Fitting a nanobody to an acidic ferredoxin surface

A site that mixes aspartates and glutamates with exposed hydrophobic side chains and loop backbone poses an awkward chemical problem. A binder has to cover the greasy parts while giving the polar groups something in return for the water they lose. Here that site belongs to a ferredoxin domain oxidoreductase from Sphingomonadaceae, and the binder is a nanobody.

Target sequence: MVSIESEVAIITADLEVVLGGTDHNLSWSSAHSLVAVMLQADLTPPFSCLVGKCGACLCTLVEGQVSMDHNEVLDDGDIAEGYVLGCQAKPLTPNVKITFD

Starting nanobody: QVQLVESGGGLVQAEGSLRLSCLVSGDVSIIFAEGWYRQAPGKQREFVARIHKSGNIDYADSVRGRFTISKDNSKKTLYLQMGSLQPEDTAVYYCRLLAFGYYWGQGTQVTVSS

A model of the two together, with the target as the first chain:
């Protein structure tokens, strides 16, 4: 659900996400986390705390860039390797590819 | 459910060597990274070495060339071979697992005497 009252710029990305060996193509608004948009599409991404503390939503960024609202799990070397907390991720670029595999 | 148990710490003279082991038990389906961190008295925990799922290996600058991280998947064990040890390497060494969650061991004490 996109809010039209927001002053915050909304970025929309074409998302390719690999889950369980299957490629999914979704439209991903920065109003929603990666996990949220996947759940909206009836996918079953891994998650638990949803607040960036546990790491259950871990995935790998293959293409593009994302931000994370909170991160108490990944250090700089993890981020440099492309690891992302899916429950905190928002798109920064128009094309993003992520794998949970 | 996942547990990490370090072993192999102890007292060693400067220039000596030790090998640390970290046994991973429990149901872990995907491991993104396995690594070692250390904490000296009065200091913050610091990164030492890490193996990524890709096979890439990172070392802290302070240990590069002296320490070697490796793993044996059949034994579910991560290793840290520590050579040319110096008193400033004295710390509690922790293993860390990043795998749909993150996990720490209890630590093993390494003490390097001059």

All structures and binding effects here are model predictions, and experiments might disagree. Numbering runs sequentially along each chain rather than by an antibody scheme. Each step edits the best nanobody so far, called the parent.

Step 1 makes F32L and F100Y. Binder F32, in CDR1, lies against target L58, C59 and Y83, and binder F100, in CDR3, against target P46, A56 and L58. True or false: variant and parent bind about equally?

Result: true in the prediction, so the parent stays. L32 loses target C59, while Y100 trades its packing for a hydrogen bond to the backbone of the target's own F100. Gains and losses may cancel.

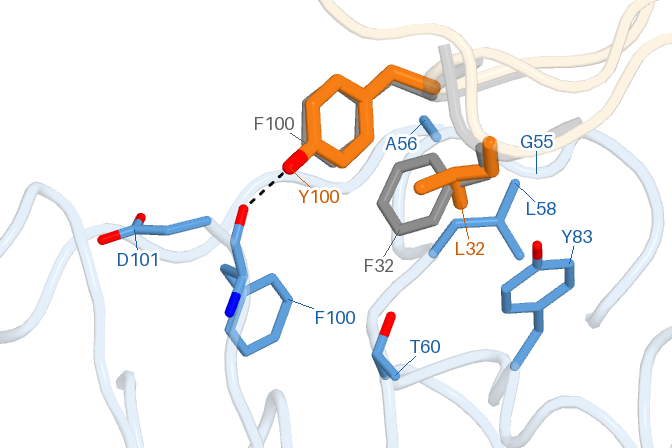
F32L and F100Y near target L58, Y83 and F100, with old side chains gray, new ones orange and target residues blue. Only one of the repeated predictions is pictured each time, with dashes for its possible hydrogen bonds; the text follows the consensus of the predictions, so the two can differ.

Step 2 pairs D58A with G101S. Binder D58, in CDR2, grazes target G77, and G101, in CDR3, hydrogen-bonds backbone to backbone with target G55. How does affinity change?

Result: predicted affinity falls sharply, and no reliable pose emerges. There may be little room for a side chain at 101, though either edit could be responsible.

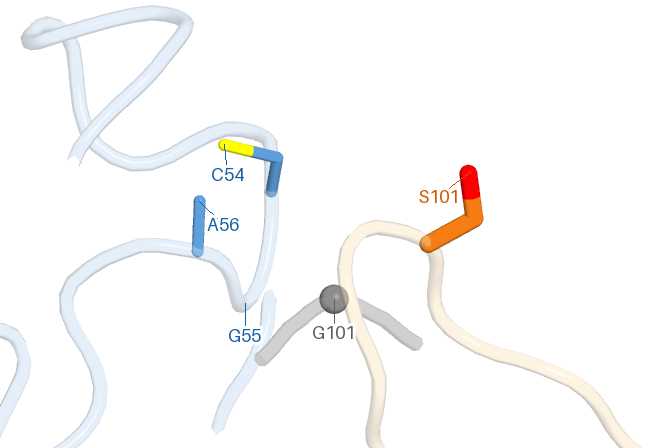
G101S beside target C54, G55 and A56.

Step 3 is Y102L. This CDR3 tyrosine rests on target C54 and V73 and shares a backbone hydrogen bond with C54. Does leucine improve or worsen binding?

Result: it greatly improves predicted binding, and the variant becomes the parent. L102 keeps the backbone bond and the V73 contact but stops packing against C54. A smaller aliphatic group may fit better here, although the contacts alone don't explain so large a gain.

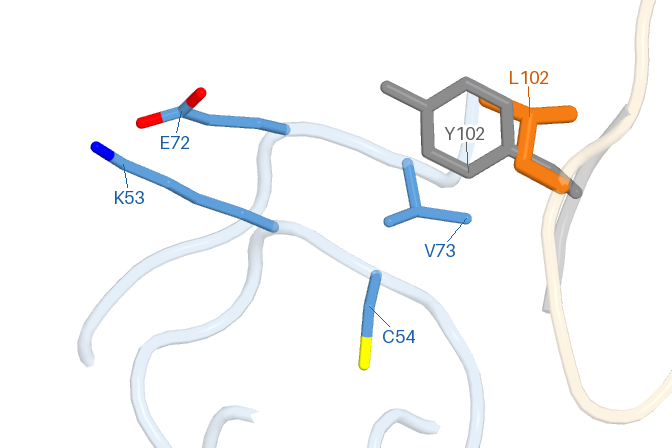
Y102L near target C54 and V73.

Step 4 makes N56K and R96Q. Binder N56, in CDR2, hydrogen-bonds to target E81. R96, in CDR3, forms a salt bridge with target D78 and bonds to the backbone of target V73. Is the pair enhancing, neutral or detrimental?

Result: strongly detrimental in the model, with no dependable pose. Glutamine cannot form the salt bridge, a plausible cause that is not separated from N56K.

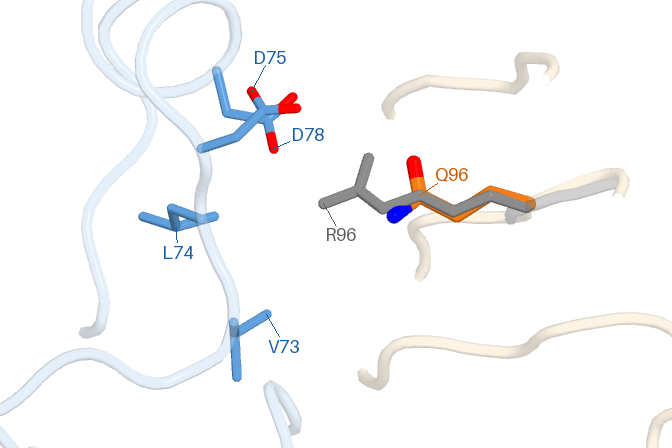
R96Q laid onto the parent's pose, near target V73 and D78.

Step 5 tries D58L and G101I, at the binder positions that skim target G77 and bond to target G55. Keep, cut or indifferent?

Result: cut. Predicted binding is far worse and the placement is uncertain. Branched isoleucine could obstruct the backbone pairing, and losing the aspartate may add to the cost.

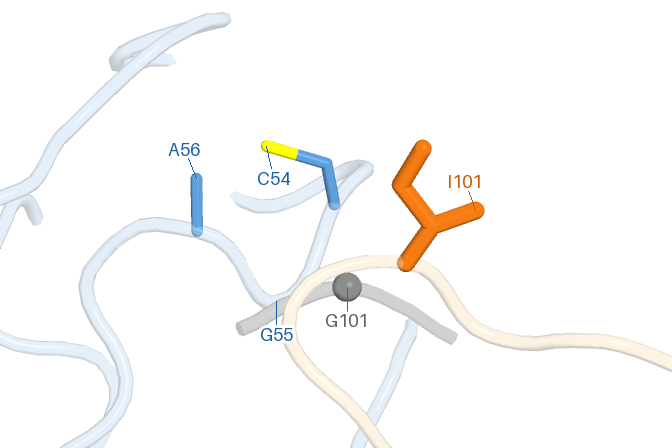
G101I beside target C54, G55 and A56.

Step 6 is A99V, at a CDR3 alanine that only brushes target G55 and L58. How does the variant compare with the parent?

Result: its predicted affinity falls short. Valine adds no real contact, and binder H52 stops packing against target Y83, suggesting that the extra bulk shifts the fit.

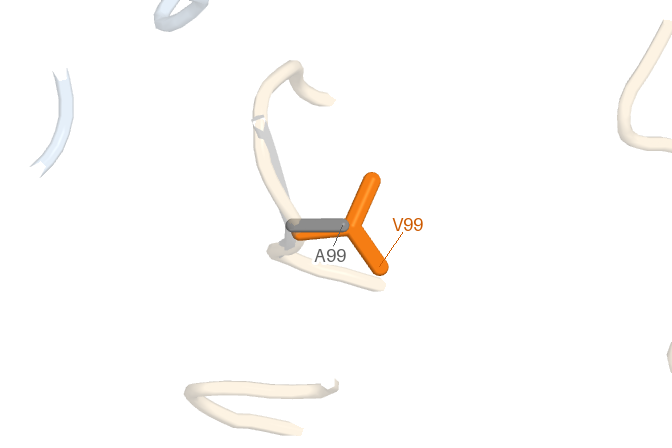
A99V on the binder, with no target residue close enough to draw.

Step 7 combines F32Y, at the ring on target L58, C59 and Y83, with G101E, at the backbone partner of target G55. True or false: binding stays about the same?

Result: false; it is predicted to be much weaker. Y32 loses target C59, and E101 loses the G55 bond. Binder F100 gains a backbone bond to target A56 but leaves target L58, while binder H52 loses its hydrogen bond to target Y83 and L98 its packing there. The disturbance seems to spread across the interface.

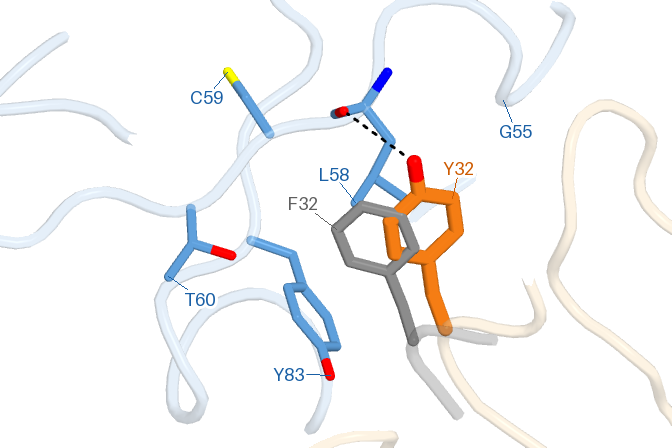
F32Y near target L58, C59 and Y83.

Step 8 makes R50Y and S54G in CDR2. R50 forms salt bridges with target D75 and D78 and lies against G77, while binder S54 hydrogen-bonds to target E81. What happens to affinity?

Result: computed affinity drops steeply, and the model cannot place the binder confidently. Both edits remove partners for target carboxylates, which probably explains the loss.

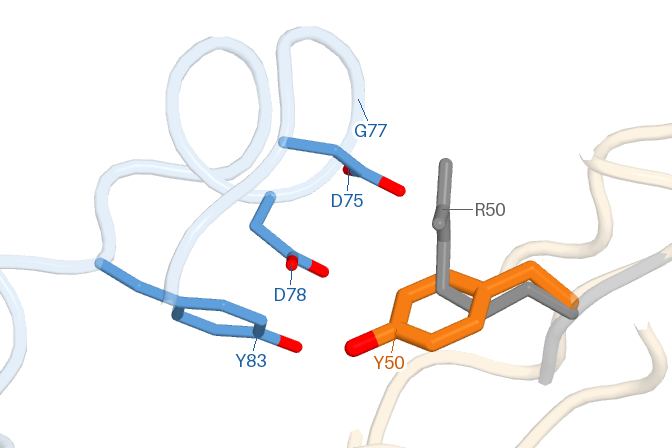
R50Y laid onto the parent's pose, near target D75, G77 and D78.

Step 9 pairs S54A with L98I. The serine bonds to target E81, and L98, in CDR3, nestles among target L58, L74, D78 and Y83. Better or worse?

Result: far worse by prediction, with no trustworthy pose. The missing hydroxyl, isoleucine's different branching, or both could be at fault.

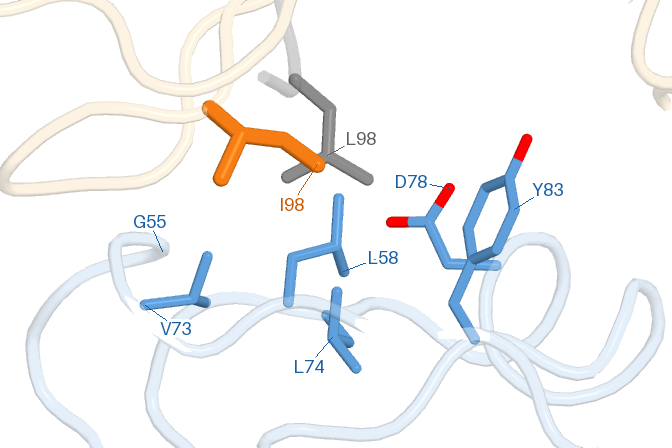
L98I among target L58, L74, D78 and Y83.

Step 10 is D58V alone, at the binder aspartate that grazes target G77. Enhancing, neutral or detrimental?

Result: detrimental to modelled binding. V58 makes no lasting target contact, and so marginal a change hardly explains the decline. It does caution against blaming position 101 alone for steps 2 and 5.

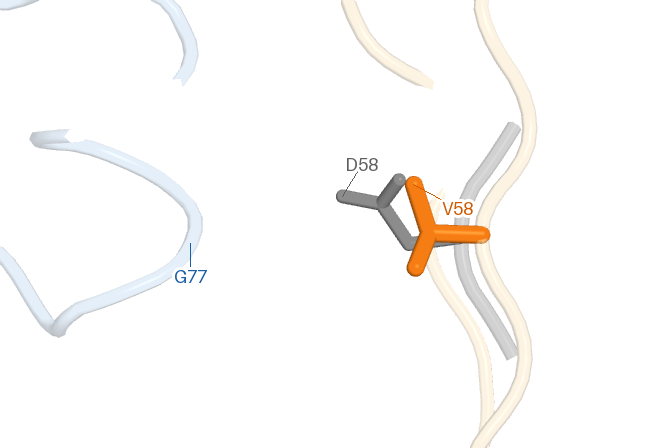
D58V near target G77.

Step 11 makes R50K and F100M. Binder R50 bridges target D75 and D78 and touches G77, while binder F100 covers target P46, A56 and L58. Keep, cut or indifferent?

Result: keep. Predicted binding improves, and both edits enter the parent. K50 holds both salt bridges without the G77 contact, and M100 rests only on target P46. Conserving the charge probably makes lysine acceptable, but the source of the gain is unclear.

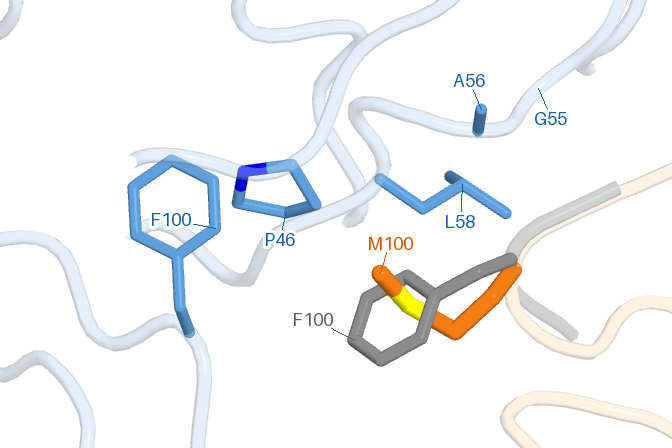
F100M near target P46, A56 and L58.

Step 12 tries F32I and L102F. Binder F32 sits on target L58, C59 and Y83, and binder L102 touches target V73 and bonds to the C54 backbone. How does this variant measure up?

Result: it falls far below the parent in predicted affinity, and its pose is unresolved. A ring at 102 may undo the benefit of step 3, and isoleucine may fit poorly at 32.

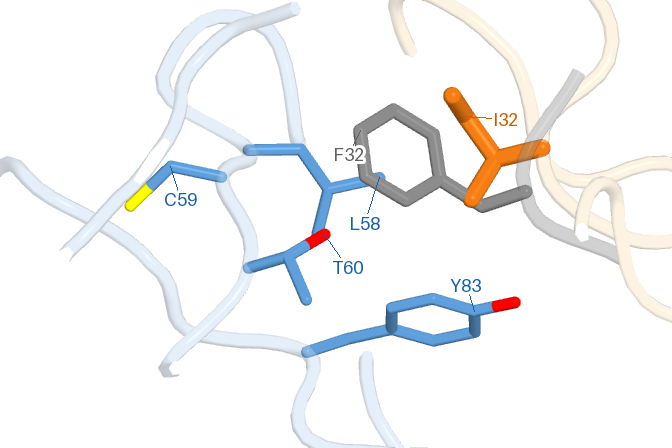
F32I near target L58, C59 and Y83.

Step 13 makes S29K and M100R. Binder S29, in CDR1, has no stable target contact, and M100 touches target P46. True or false: the variant binds about as well as the parent?

Result: false; it is predicted to bind better, and both edits carry forward. R100 lies along target P46 and A56 and hydrogen-bonds to the backbone of target L58 and F100. Those contacts are a likely reason, though K29, still without a partner, might help by adding positive charge opposite an acidic target.

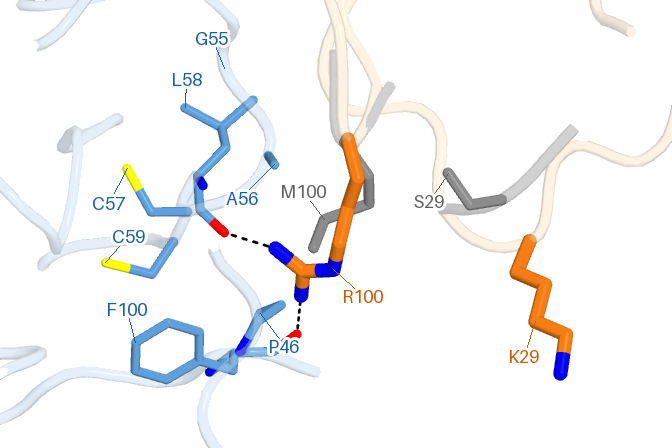
M100R and S29K, with target P46, A56, L58 and F100.

Step 14 is R96N, replacing the arginine that links to target D78 and the V73 backbone. How does affinity respond?

Result: it is expected to fall a long way, and no convincing pose is found. This single edit isolates position 96, where asparagine probably lacks both the reach and the charge required.

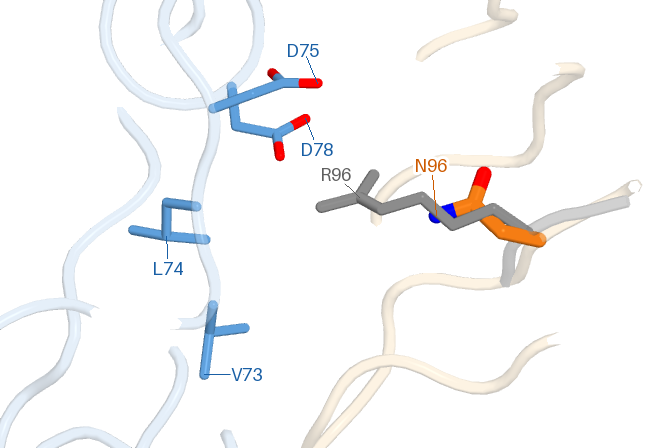
R96N laid onto the parent's pose, near target V73 and D78.

Step 15 is R100Y. The arginine touches target P46 and A56 and bonds to the backbone of target L58 and F100. Does tyrosine help or hurt?

Result: it hurts predicted binding. Y100 keeps the bond to target F100 and leans on target L58, but loses the L58 hydrogen bond and the P46 and A56 contacts. Arginine's charge and multiple donors seem better suited to this exposed backbone.

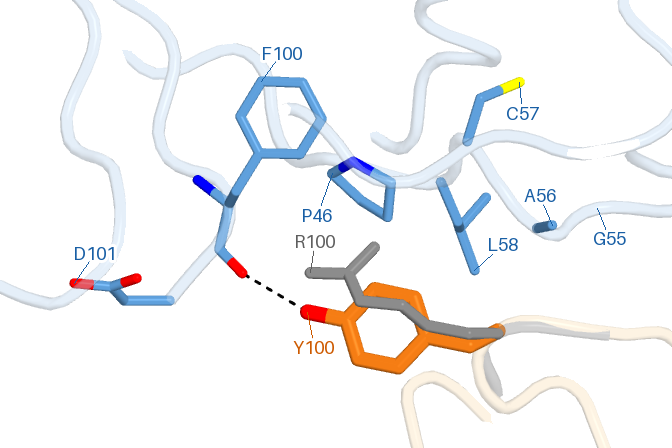
R100Y near target P46, A56, L58 and F100.

Step 16 combines F32N and R96D, changing the ring on target L58, C59 and Y83 and the arginine paired with target D78. Enhancing, neutral or detrimental?

Result: severely detrimental in the prediction, with the pose left in doubt. Aspartate would probably repel target D78, and asparagine offers little cover for a hydrophobic patch.

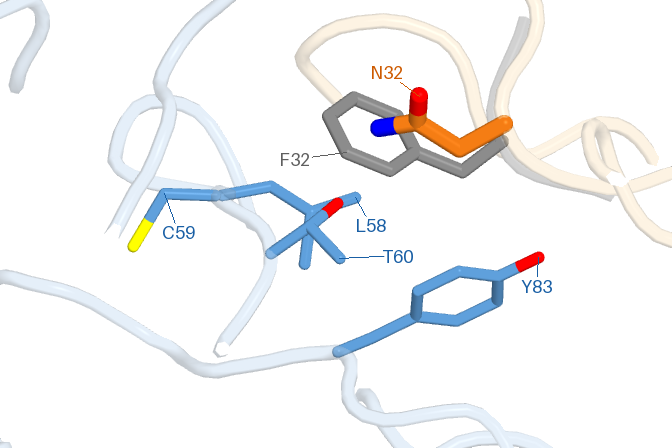
F32N laid onto the parent's pose, near target L58, C59 and Y83.

Step 17 makes F32L and R100Y. Binder F32 covers target L58, C59 and Y83, while R100 reaches past target P46 and A56 to nearby backbone. Keep, cut or indifferent?

Result: cut, as computed binding worsens. L32 loses target C59, though binder A33 now meets target Y83. Y100 touches target P46 and L58 but bonds only to target F100. Given step 15, losing the arginine could be explanation enough.

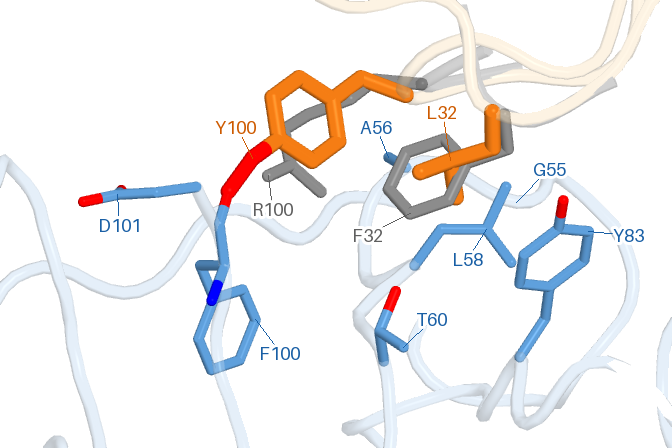
R100Y and F32L near target L58, Y83 and F100.

Step 18 pairs I30S with R100Y. Binder I30, in CDR1, rests against target D101, and R100 bonds to the backbone of target L58 and F100. Where does the variant stand against the parent?

Result: it trails in predicted affinity. S30 has no steady contact, and Y100 touches target A56 and L58 but again lacks the L58 bond. Binder K53 also loses its bond to target D101, and binder L98 its contact with target D78. The cost of I30S, if any, is not isolated.

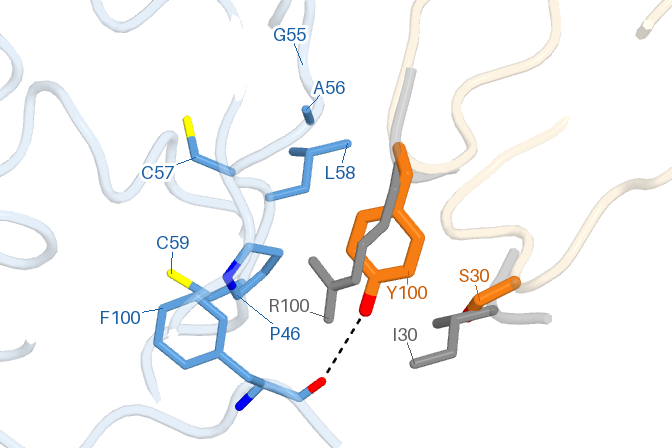
R100Y and I30S, with target A56, L58 and F100.

The best design overall comes from step 13. It carries S29K, R50K, F100R and Y102L and is predicted to bind far better than the start, with a confidently modelled interface.

Final nanobody: QVQLVESGGGLVQAEGSLRLSCLVSGDVKIIFAEGWYRQAPGKQREFVAKIHKSGNIDYADSVRGRFTISKDNSKKTLYLQMGSLQPEDTAVYYCRLLARGLYWGQGTQVTVSS

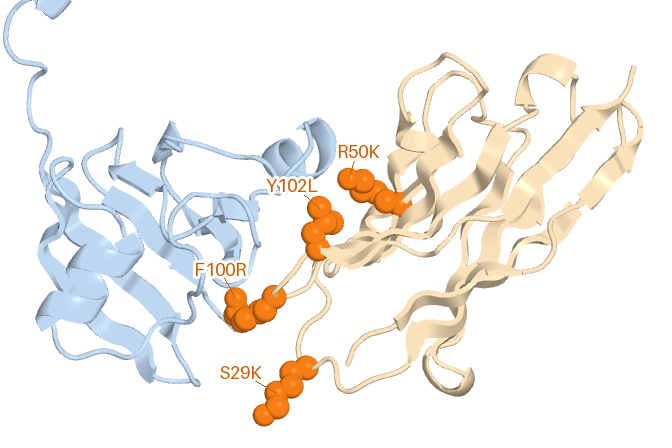
The final complex, with the target pale blue, the binder pale orange and the changed side chains as orange spheres.

For this target, the predictions favor positive charge facing its D75 and D78, supplied by arginine at binder position 96 and lysine at 50. Binder Y37 adds a hydrogen bond to target D75, while S54 and N56 serve target E81. Binder F32 and L98 cover the hydrophobic patch around target L58 and Y83, with H52 alongside. In CDR3, the favored run is alanine at 99, arginine at 100 to reach exposed backbone, glycine at 101, and leucine rather than tyrosine at 102.

The clearest things to avoid, from single edits, are asparagine at binder position 96, valine at 58 or 99, and tyrosine in place of R100. Replacing G101, removing the S54 hydroxyl and neutralizing position 50 also look risky in the predictions, though each was tried only alongside another edit.